The surface this binder covers is a mixed one: greasy and aromatic residues at the center, charged residues of both signs around them, contributed by helices, strands and loops. It belongs to the ribosomal protein S18 acetylase RimI from Bacillales, and the binder is a nanobody. Everything below is computed, not measured: a structure prediction model supplies the poses, and its own rating of the interface is how each change is judged.

Target: MIEVKRGLPEHVERISKVCIEGRQAAIGHIKSPENLRRYNKIFYNYDRIHRELDEANGWDGYFVALDNGQVVGAIGGGMIDKDKSEVYVLYLDPKRRREGIGTRLLNHLTDIQRNKGAKEQWVSVLKGNDKGIPFYEAKGFHFVREKDAYGNIEGEDYISLRYRREI

Starting nanobody: EVKLVESGGGLVQPGGSLRLSCAASGSFVFAAAMGWYRQTPGKQRDLVADITDDGDTKYGDSVKGRFTISRDNTKNTVYLQMNSLKPEDTAVYYCYGVAYGDNAYWGQGTQVTVSS

Co-folded model of the target and the binder:
């Protein structure tokens, strides 16, 4: 039975692992190994994830999908304006895709954001992410614009795609 | 919404110094990394320096040894100390912050001009 709830300190290491492995599976063919390692060090280290379990200004917390107590997916996001929200992180164990886990995580976060007053929800997806783009499109997200991705410096031209939906 | 506000640009003679500041407000996600890029007309933005919330730094090759980045996490502010300035350092300097999803947030930019 899959349960979705706020992450707890005992989940921190598994949240990190799921996000790192999920991101590798989704965009490892696009981003260089050096770029991926730097991103993971910044965002998916244990101390940061521990701090991000709790709500803060512009951040709702980390939420996890548990299968018999084991973390198989994680989501995080936050309000970016009084009526706009963002899904910042959504990753699954790569071996657990196509079971509706991503939808359950998204619905959980969306309910939280709707209760905070969000009327539209945003997400950034790297151009070429063949797993993430169809998922968000199926959930009613529509493309809005391109923008430069993090770490685009000398010789890099990665592109982030901004999507949104009404909620 | 996240806002990044740069200050400290201006006109300075070659060999001089300037100190840029950038304050972030709004979202906690910028606590992960902040920094500067610079741009001259007709060219792509180049990394100048960035710094993580635990103090790791990265510098562009052309500024190593002359520029120093630092941050005050209590004020969500980063500083760029620019010494031994050269005419080649003339550019618009943009503060940036790193967000999840490979998203970057940018300030409006501050002009630095190095000229006799």
């Amino acid at each position: 039975m899959i349960e979705v709830k706020r992450g707890l300190p005992e989940h921190v290491e598994r949240i990190s692992k799921v996000c790192i492995e999920g991101r590798q599976a989704a965009i490892g063919h696009i981003k260089s190994p050096e770029n991926l390692r730097r991103y993971n060090k910044i965002f998916y280290n244990y101390d940061r994830i521990h701090r991000e379990l709790d709500e803060a200004n512009g951040w709702d917390g980390y939420f996890v999908a548990l299968d018999n107590g084991q973390v198989v997916g994680a989501i995080g996001g936050g309000m970016i304006d009084k009526d706009k929200s963002e899904v910042y992180v959504l990753y699954l164990d790569p071996k657990r895709r196509r079971e509706g886990i991503g939808t359950r995580l998204l619905n959980h976060l969306t309910d939280i954001q709707r209760n905070k007053g969000a009327k539209e929800q945003w997400v950034s997806v790297l151009k070429g992410n063949d797993k993430g783009i169809p998922f968000y499109e199926a959930k009613g997200f529509h493309f809005v614009r391109e923008k430069d991705a993090y770490g685009n410096i000398e010789g890099e031209d990665y592109i982030s795609l901004r999507y949104r939906r009404e909620i | 919404e996240v806002k990044l506000v740069e200050s400290g640009g201006g006109l300075v003679q070659p060999g001089g110094s300037l100190r840029l500041s950038c304050a972030a407000s709004g979202s906690f996600v910028f606590a992960a990394a902040m920094g500067w890029y610079r741009q001259t007309p007709g060219k792509q933005r180049d990394l100048v320096a960035d710094i993580t919330d635990d103090g790791d730094t990265k510098y562009g090759d052309s500024v190593k040894g002359r520029f120093t980045i630092s941050r005050d996490n209590t004020k969500n502010t980063v500083y760029l100390q620019m010494n031994s300035l050269k005419p080649e350092d003339t550019a618009v300097y943009y503060c940036y912050g790193v967000a999840y999803g490979d998203n970057a947030y940018w300030g409006q930019g501050t002009q630095v001009t190095v000229s006799s």

In the starting pose, CDR3 does much of the work. The binder's Tyr100 sits among the target's Phe43, Glu52, Trp59 and Tyr88, and its Asp102 forms a salt bridge with the target's Lys31. In CDR2, Asp50 pairs with the target's Arg38.

## Mutant 1: positions 56, 58 and 104

The substitutions are Asp56Ile and Lys58Arg in CDR2 and Ala104Met in CDR3. Asp56 only grazes the target's Lys41, Lys58 sits near the like-charged Arg38, and Ala104 just reaches Lys147. The mutant is predicted to associate more readily than the starting design, so it becomes the current lead. Met104 now rests against the target's Ala149 and Tyr150, while Ile56 finds no lasting partner and Arg58 still faces Arg38. The larger greasy side chain at 104 is the likeliest help, though the three changes were not separated.

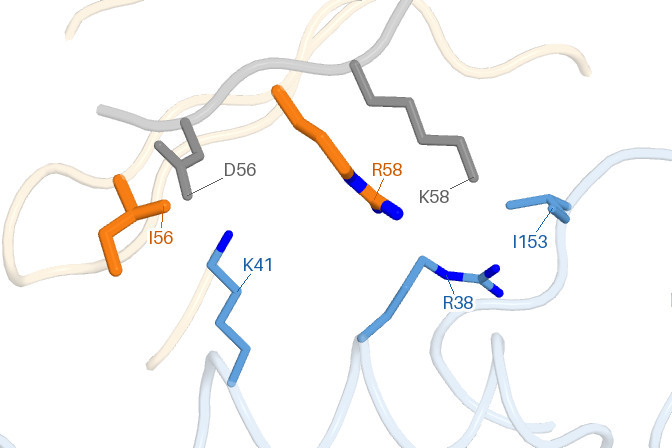
Close-up of Lys58Arg and Asp56Ile near the target's Arg38, Lys41 and Ile153, with old side chains gray, new ones orange and target residues blue. In every panel, a dashed line is a polar contact in that particular model; the text counts only contacts that most of the models share.

## Mutant 2: positions 30 and 32

Phe30Arg and Ala32Leu both fall in CDR1. Phe30 lies against the target's Gly58 and Trp59, and Ala32 against its Phe43. What this pair does to predicted binding is reduce it, so the current lead stays. Leu32 keeps the Phe43 contact, but Arg30 ends up near the target's Arg48. Trading an aromatic contact for a like-charge neighbor probably costs something.

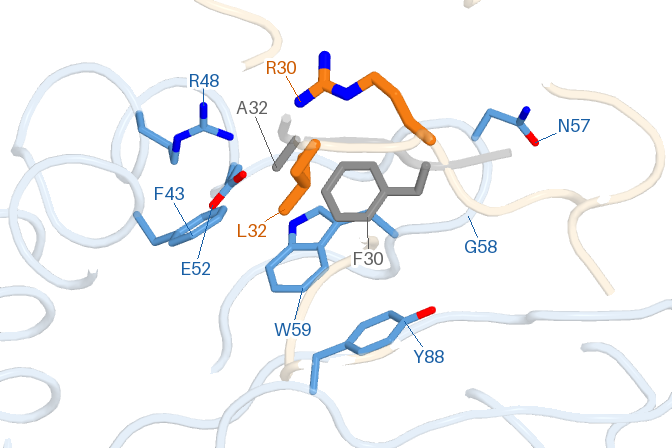
Close-up of Phe30Arg and Ala32Leu with the target's Phe43, Arg48, Glu52, Asn57, Gly58, Trp59 and Tyr88.

## Mutant 3: positions 99, 100 and 102

Three CDR3 substitutions: Ala99Glu, Tyr100Phe and Asp102Tyr. Ala99 touches the target's Tyr88. Tyr100 sits in its aromatic cluster and hydrogen-bonds to Glu52 and Tyr62. Asp102 holds Lys31. With all three, the complex is modelled as far more loosely bound, and the lead is unchanged. The model settles on no reliable placement, so there are no new contacts to read. Losing the acid that faces Lys31 may contribute.

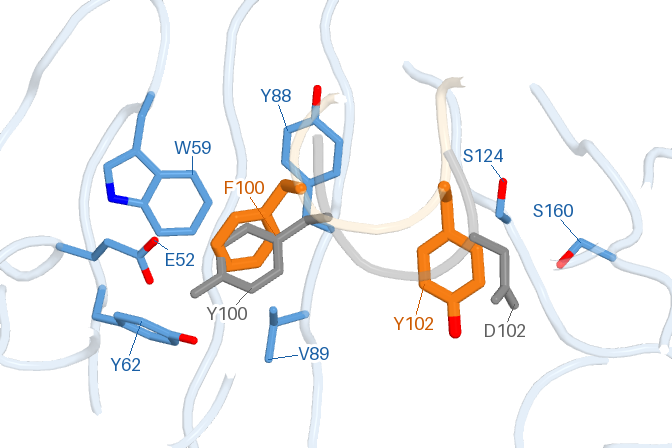
Close-up of Tyr100Phe and Asp102Tyr with the target's Glu52, Trp59, Tyr62, Tyr88, Val89, Ser124 and Ser160.

## Mutant 4: positions 29, 33 and 102

Val29Ile and Ala33Ile are in CDR1, Asp102Glu in CDR3. Val29 makes a hydrogen bond to the target's Asn57 through its backbone, Ala33 just meets Tyr150, and Asp102 pairs with Lys31. Under these substitutions the predicted affinity moves upward, and this mutant is the new current lead. Glu102 now bridges both Arg23 and Lys31 of the target, and Ile33 fills in against Ile42 and Tyr150; Ile29 has no steady contact. A longer acid reaching a second positive charge is a plausible reason, but the credit belongs to the trio.

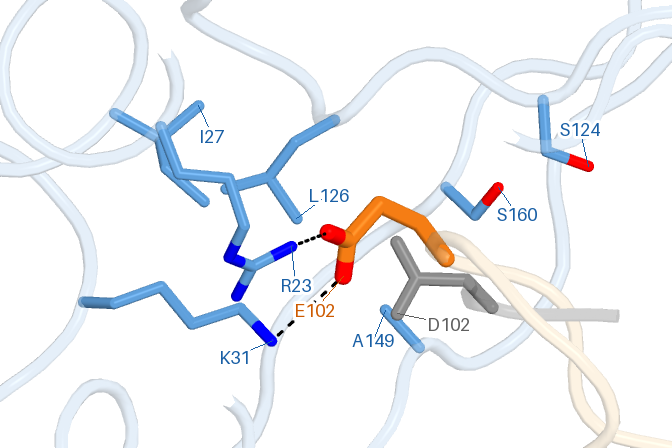
Close-up of Asp102Glu with the target's Arg23, Ile27, Lys31, Ser124, Leu126, Ala149 and Ser160.

## Mutant 5: positions 32, 100 and 101

Ala32Leu returns, now with Tyr100Lys and Gly101Asn. Ala32 touches the target's Phe43, Tyr100 still occupies the aromatic cluster beside Glu52, and the backbone of Gly101 hydrogen-bonds to Tyr39. This mutant is expected to bind about as tightly as the current lead, which is kept. Lys100 forms a salt bridge with the target's Glu52 and keeps the Tyr62 hydrogen bond, and Asn101 hydrogen-bonds to Glu86. The new charge pairing may offset the lost aromatic contacts.

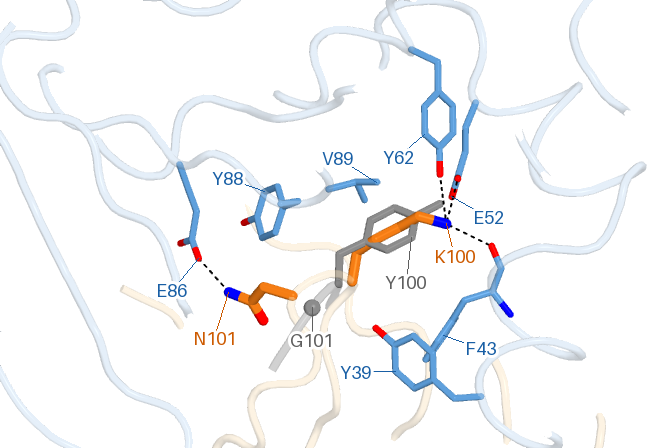
Close-up of Tyr100Lys and Gly101Asn with the target's Tyr39, Phe43, Glu52, Tyr62, Glu86, Tyr88 and Val89.

## Mutant 6: positions 32 and 102

The substitutions are Ala32Phe and Glu102Trp. Ala32 sits against the target's Phe43, and Glu102 bridges Arg23 and Lys31. The mutant is predicted to associate far less readily than the current lead, which stands. No trustworthy pose emerges, so the contacts cannot explain the drop. Replacing an acid between two positive charges with a bulky neutral ring is one likely problem.

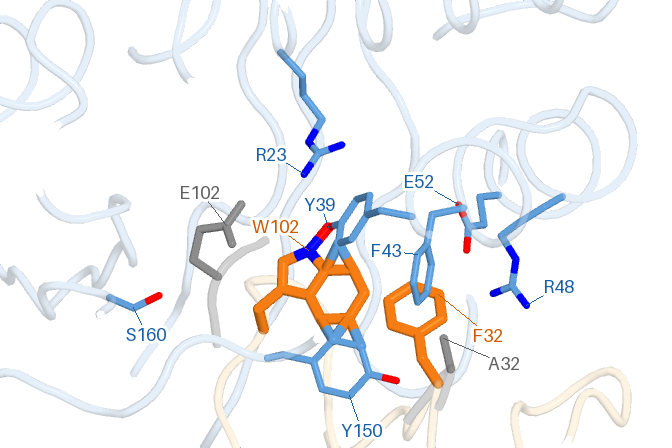
Close-up of Glu102Trp and Ala32Phe with the target's Arg23, Tyr39, Phe43, Arg48, Glu52, Tyr150 and Ser160.

## Mutant 7: positions 100 and 103

Tyr100Lys comes back, this time with Asn103Asp. Tyr100 has its aromatic neighbors and its hydrogen bonds to the target's Glu52 and Tyr62; Asn103 has only light contact with Glu86, Ser124, Lys147 and Arg162. What the pair does to predicted binding is improve it, and this mutant takes over as the current lead. Lys100 bridges Glu52 while still lying against Phe43, Trp59 and Tyr88. Asp103 gains a salt bridge with the target's Arg162 and hydrogen bonds to Ser124 and Ser160, despite having Glu86 nearby. Two new opposite-charge pairs are the probable reason, with neither substitution isolated.

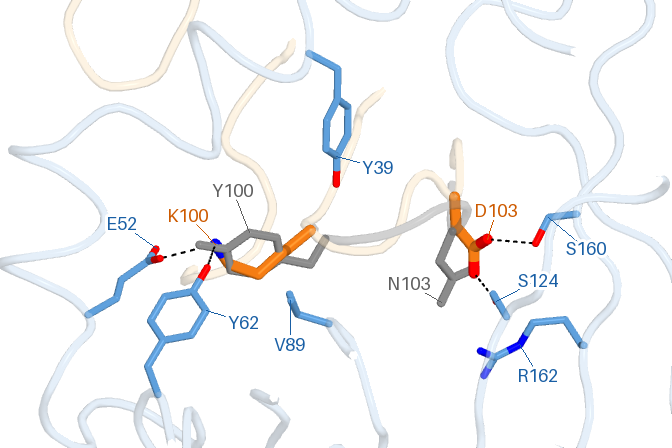
Close-up of Tyr100Lys and Asn103Asp with the target's Tyr39, Glu52, Tyr62, Val89, Ser124, Ser160 and Arg162.

## Mutant 8: positions 32 and 101

Ala32Leu and Gly101Asn are tried on the new lead. Ala32 still meets the target's Phe43, and Gly101 still uses its backbone to hydrogen-bond to Tyr39. With both, the complex seems about as tightly bound in the model, and the lead does not change. Asn101 gains a hydrogen bond to the target's Glu86, but the Tyr39 bond goes, as does Ile33's contact with Ile42. Gains and losses plausibly cancel.

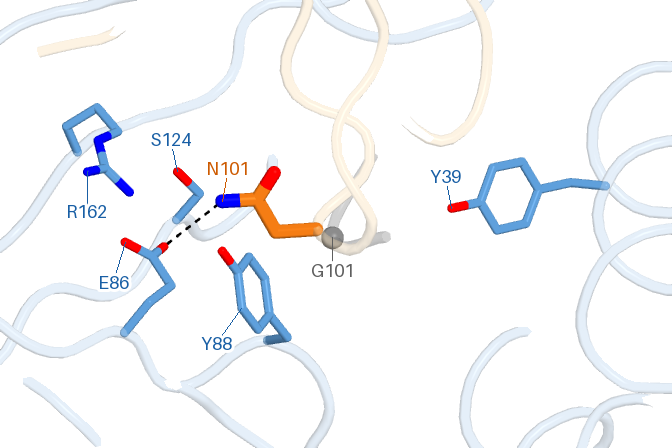
Close-up of Gly101Asn with the target's Tyr39, Glu86, Tyr88, Ser124 and Arg162.

## Mutant 9: positions 30, 32 and 101

The same two substitutions are joined by Phe30Arg. Phe30 lies on the target's Trp59; Ala32 and Gly101 are as before. Under this set the predicted affinity hardly moves, and the lead is kept. Arg30 merely brushes Asn57, Leu32 stays on Phe43, and Asn101 again bonds to Glu86. Here the arginine is not placed beside the target's Arg48, which may be why no penalty shows this time.

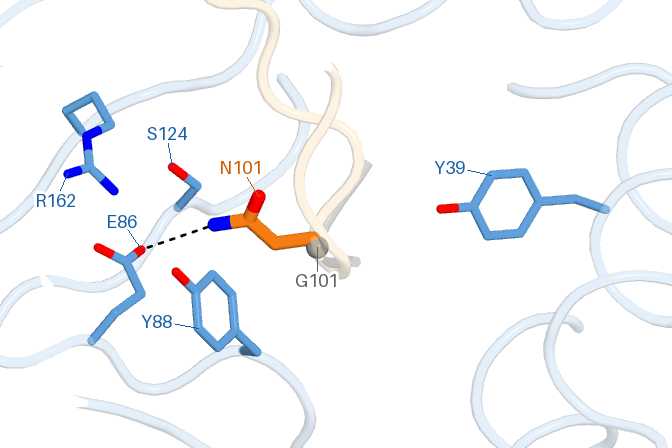
Close-up of Gly101Asn with the target's Tyr39, Glu86, Tyr88, Ser124 and Arg162.

## Mutant 10: positions 32, 50 and 104

Ala32Ser, Asp50Phe and Met104Thr touch all three loops. Ala32 contacts the target's Phe43, Asp50 bridges Arg38, and Met104 covers Asp148, Ala149 and Tyr150. Following these substitutions, the binder is predicted to hold the target far less tightly; the lead remains. The modelled pose is too uncertain to yield contacts. Giving up the Asp50 charge pair is a likely part of the loss.

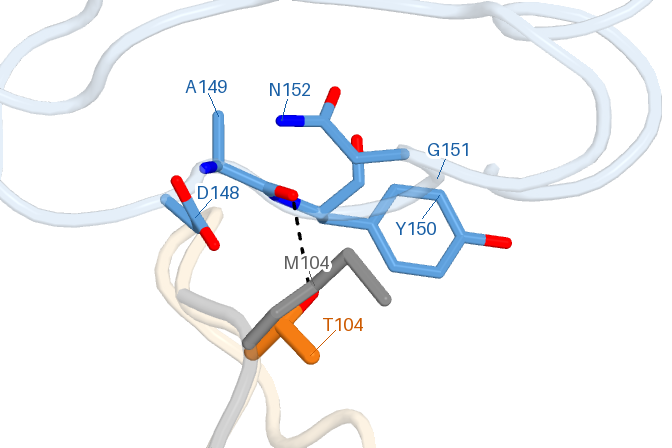
Close-up of Met104Thr with the target's Asp148, Ala149, Tyr150, Gly151 and Asn152.

## Mutant 11: positions 30, 33 and 50

The substitutions are Phe30Tyr, Ile33Trp and Asp50Arg. Phe30 touches the target's Trp59, Ile33 touches Ile42 and Tyr150, and Asp50 pairs with Arg38. The mutant is predicted to associate far less readily than the current lead, which stays. Tyr30 shifts to Glu52 and Trp33 keeps both of its partners, but Arg50 has no steady contact. Putting a positive charge where an acid met Arg38 is the most likely fault.

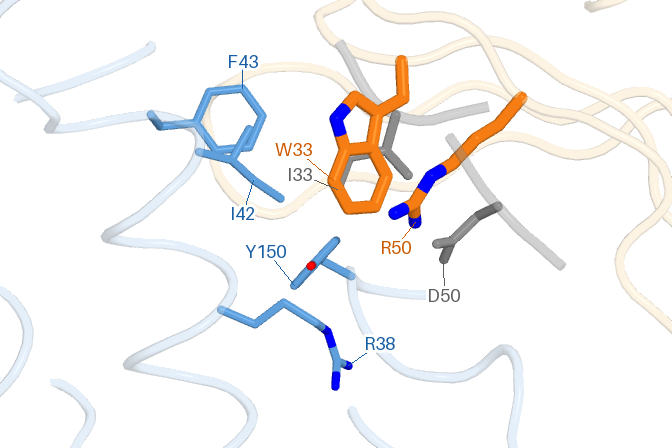
Close-up of Ile33Trp and Asp50Arg with the target's Arg38, Ile42, Phe43 and Tyr150.

## Mutant 12: positions 30, 102 and 103

Phe30Asn joins Glu102Phe and Asp103Tyr. Phe30 rests on the target's Trp59, Glu102 bridges Arg23 and Lys31, and Asp103 bridges Arg162. What this set does to predicted binding is reduce it, and the lead is unchanged. Asn30 hydrogen-bonds to the backbone of Gly58, Phe102 turns to Ile27, Ser124 and Leu126, and Tyr103 lies against Glu86, Tyr88 and Arg162. The new contacts probably do not repay the lost salt bridges.

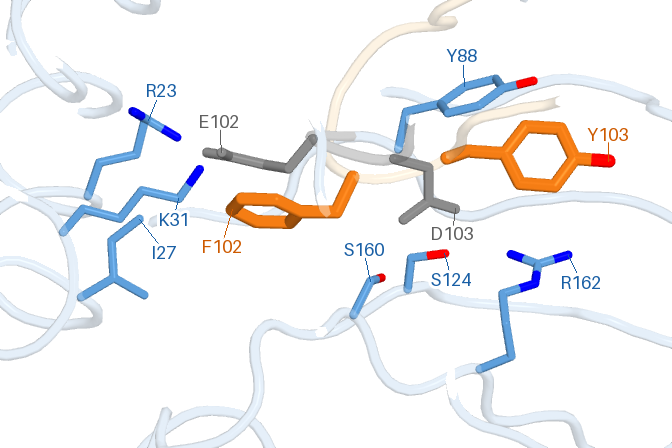
Close-up of Glu102Phe and Asp103Tyr with the target's Arg23, Ile27, Lys31, Tyr88, Ser124, Ser160 and Arg162.

## Mutant 13: positions 58, 102 and 105

Arg58Tyr, Glu102Thr and Tyr105Asp are combined. Arg58 lies along the target's Arg38, Glu102 bridges Arg23 and Lys31, and Tyr105 sits on Lys147. With these, the complex seems more loosely bound in the model, so the lead holds. Asp105 does gain a salt bridge with Lys147, but Thr102 keeps only a backbone bond to Tyr150, and Tyr58 has little contact. The missing acid at 102 likely outweighs the one added at 105.

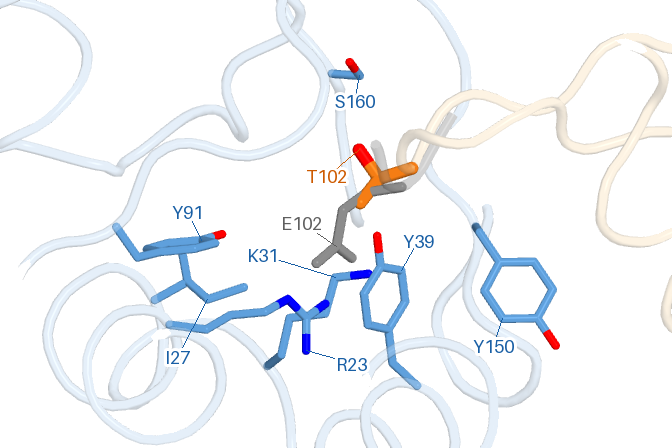
Close-up of Glu102Thr with the target's Arg23, Ile27, Lys31, Tyr39, Tyr91, Tyr150 and Ser160.

## Mutant 14: positions 27, 102 and 104

The substitutions are Ser27Thr, Glu102Ile and Met104His. Ser27 has no steady contact, Glu102 holds the target's Arg23 and Lys31, and Met104 covers Asp148, Ala149 and Tyr150. Under this set the predicted affinity moves sharply downward, and the lead stays. Ile102 settles against Ser124, Val125 and Leu126; His104 hydrogen-bonds to Tyr39 but keeps less of Met104's contact. Again, greasy contact at 102 seems a poor exchange for paired charges.

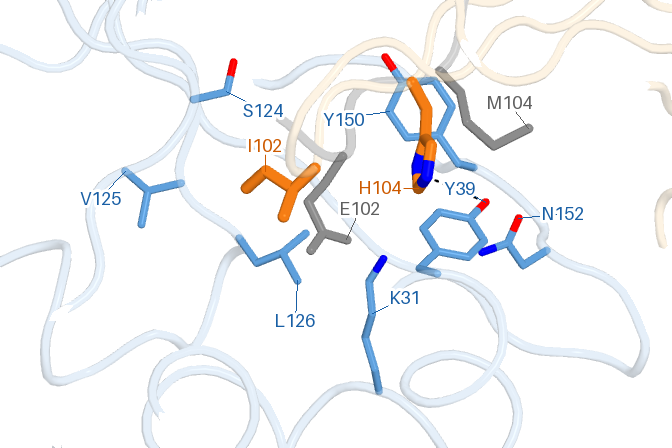
Close-up of Glu102Ile and Met104His with the target's Lys31, Tyr39, Ser124, Val125, Leu126, Tyr150 and Asn152.

## Mutant 15: positions 33, 53 and 100

Ile33Arg, Asp53Tyr and Lys100Glu are made together. Ile33 sits on the target's Ile42 and Tyr150, Asp53 bridges Arg48, and Lys100 bridges Glu52. Following them, the binder is predicted to hold the target far less tightly, and the lead is retained. The model gives no dependable pose. Glutamate at 100 would probably meet the target's Glu52 as a like charge.

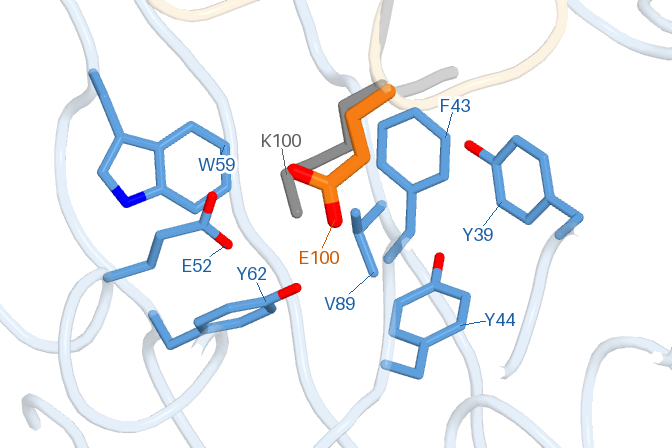
Close-up of Lys100Glu, laid onto the earlier design's pose, with the target's Tyr39, Phe43, Tyr44, Glu52, Trp59, Tyr62 and Val89.

## Mutant 16: positions 27, 29 and 32

Three CDR1 substitutions: Ser27Ala, Ile29Leu and Ala32Pro. Ser27 is idle, Ile29 now lies against the target's Gly58 and Trp59, and Ala32 meets Phe43. The mutant is predicted to associate about as readily as the current lead, which is kept. Ala27 picks up Ile80 and Pro32 adds Arg48 to Phe43, while Leu29 is left with slight contact to Asn57. These small greasy exchanges probably balance out.

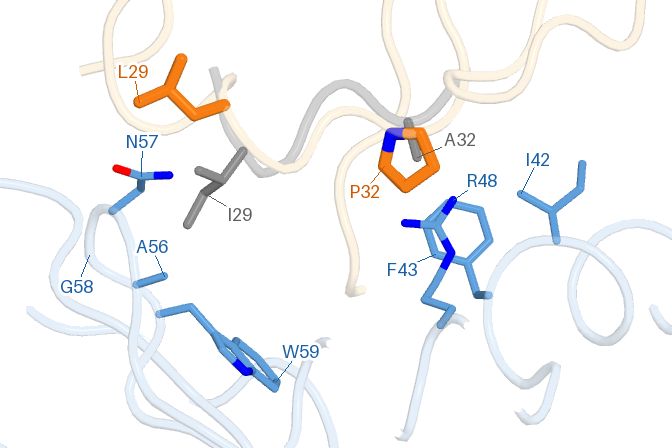
Close-up of Ile29Leu and Ala32Pro with the target's Ile42, Phe43, Arg48, Ala56, Asn57, Gly58 and Trp59.

## The best design and what this target wants

The overall best is the seventh mutant, predicted to bind far better than the starting nanobody.

Final nanobody: EVKLVESGGGLVQPGGSLRLSCAASGSFIFAAIMGWYRQTPGKQRDLVADITDDGITRYGDSVKGRFTISRDNTKNTVYLQMNSLKPEDTAVYYCYGVAKGEDMYWGQGTQVTVSS

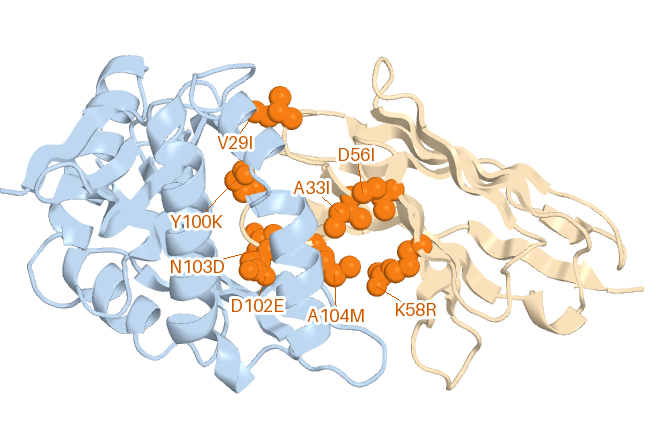
The whole final complex, with the target pale blue, the binder pale orange and the side chains that differ from the start shown as orange spheres.

The predictions favor a binder that matches this surface charge for charge around a greasy center. Position 102 wants an acid, ideally glutamate, facing the target's Arg23 and Lys31: every neutral replacement sits in a losing mutant, though always with companions. Position 100 suits lysine, which pairs with Glu52 and still lies along the aromatic residues; glutamate there is best avoided. Aspartate fits at 103, opposite Arg162, and at 50, opposite Arg38, where phenylalanine and arginine both appear in large losses. Asp53, opposite Arg48, also looks worth keeping, on thinner evidence.

For the greasy contacts, the predictions favor isoleucine at 33, against Ile42 and Tyr150, and methionine at 104, against Ala149 and Tyr150. Position 32 wants something small or modest on Phe43: leucine and proline can hold level, while phenylalanine and serine appear only in heavy losses. Phenylalanine at 30 is a sound default, since no replacement improves on it, and Gly101 can become asparagine without clear gain or harm. Because nearly every change traveled with others, these are leanings to test, not settled rules.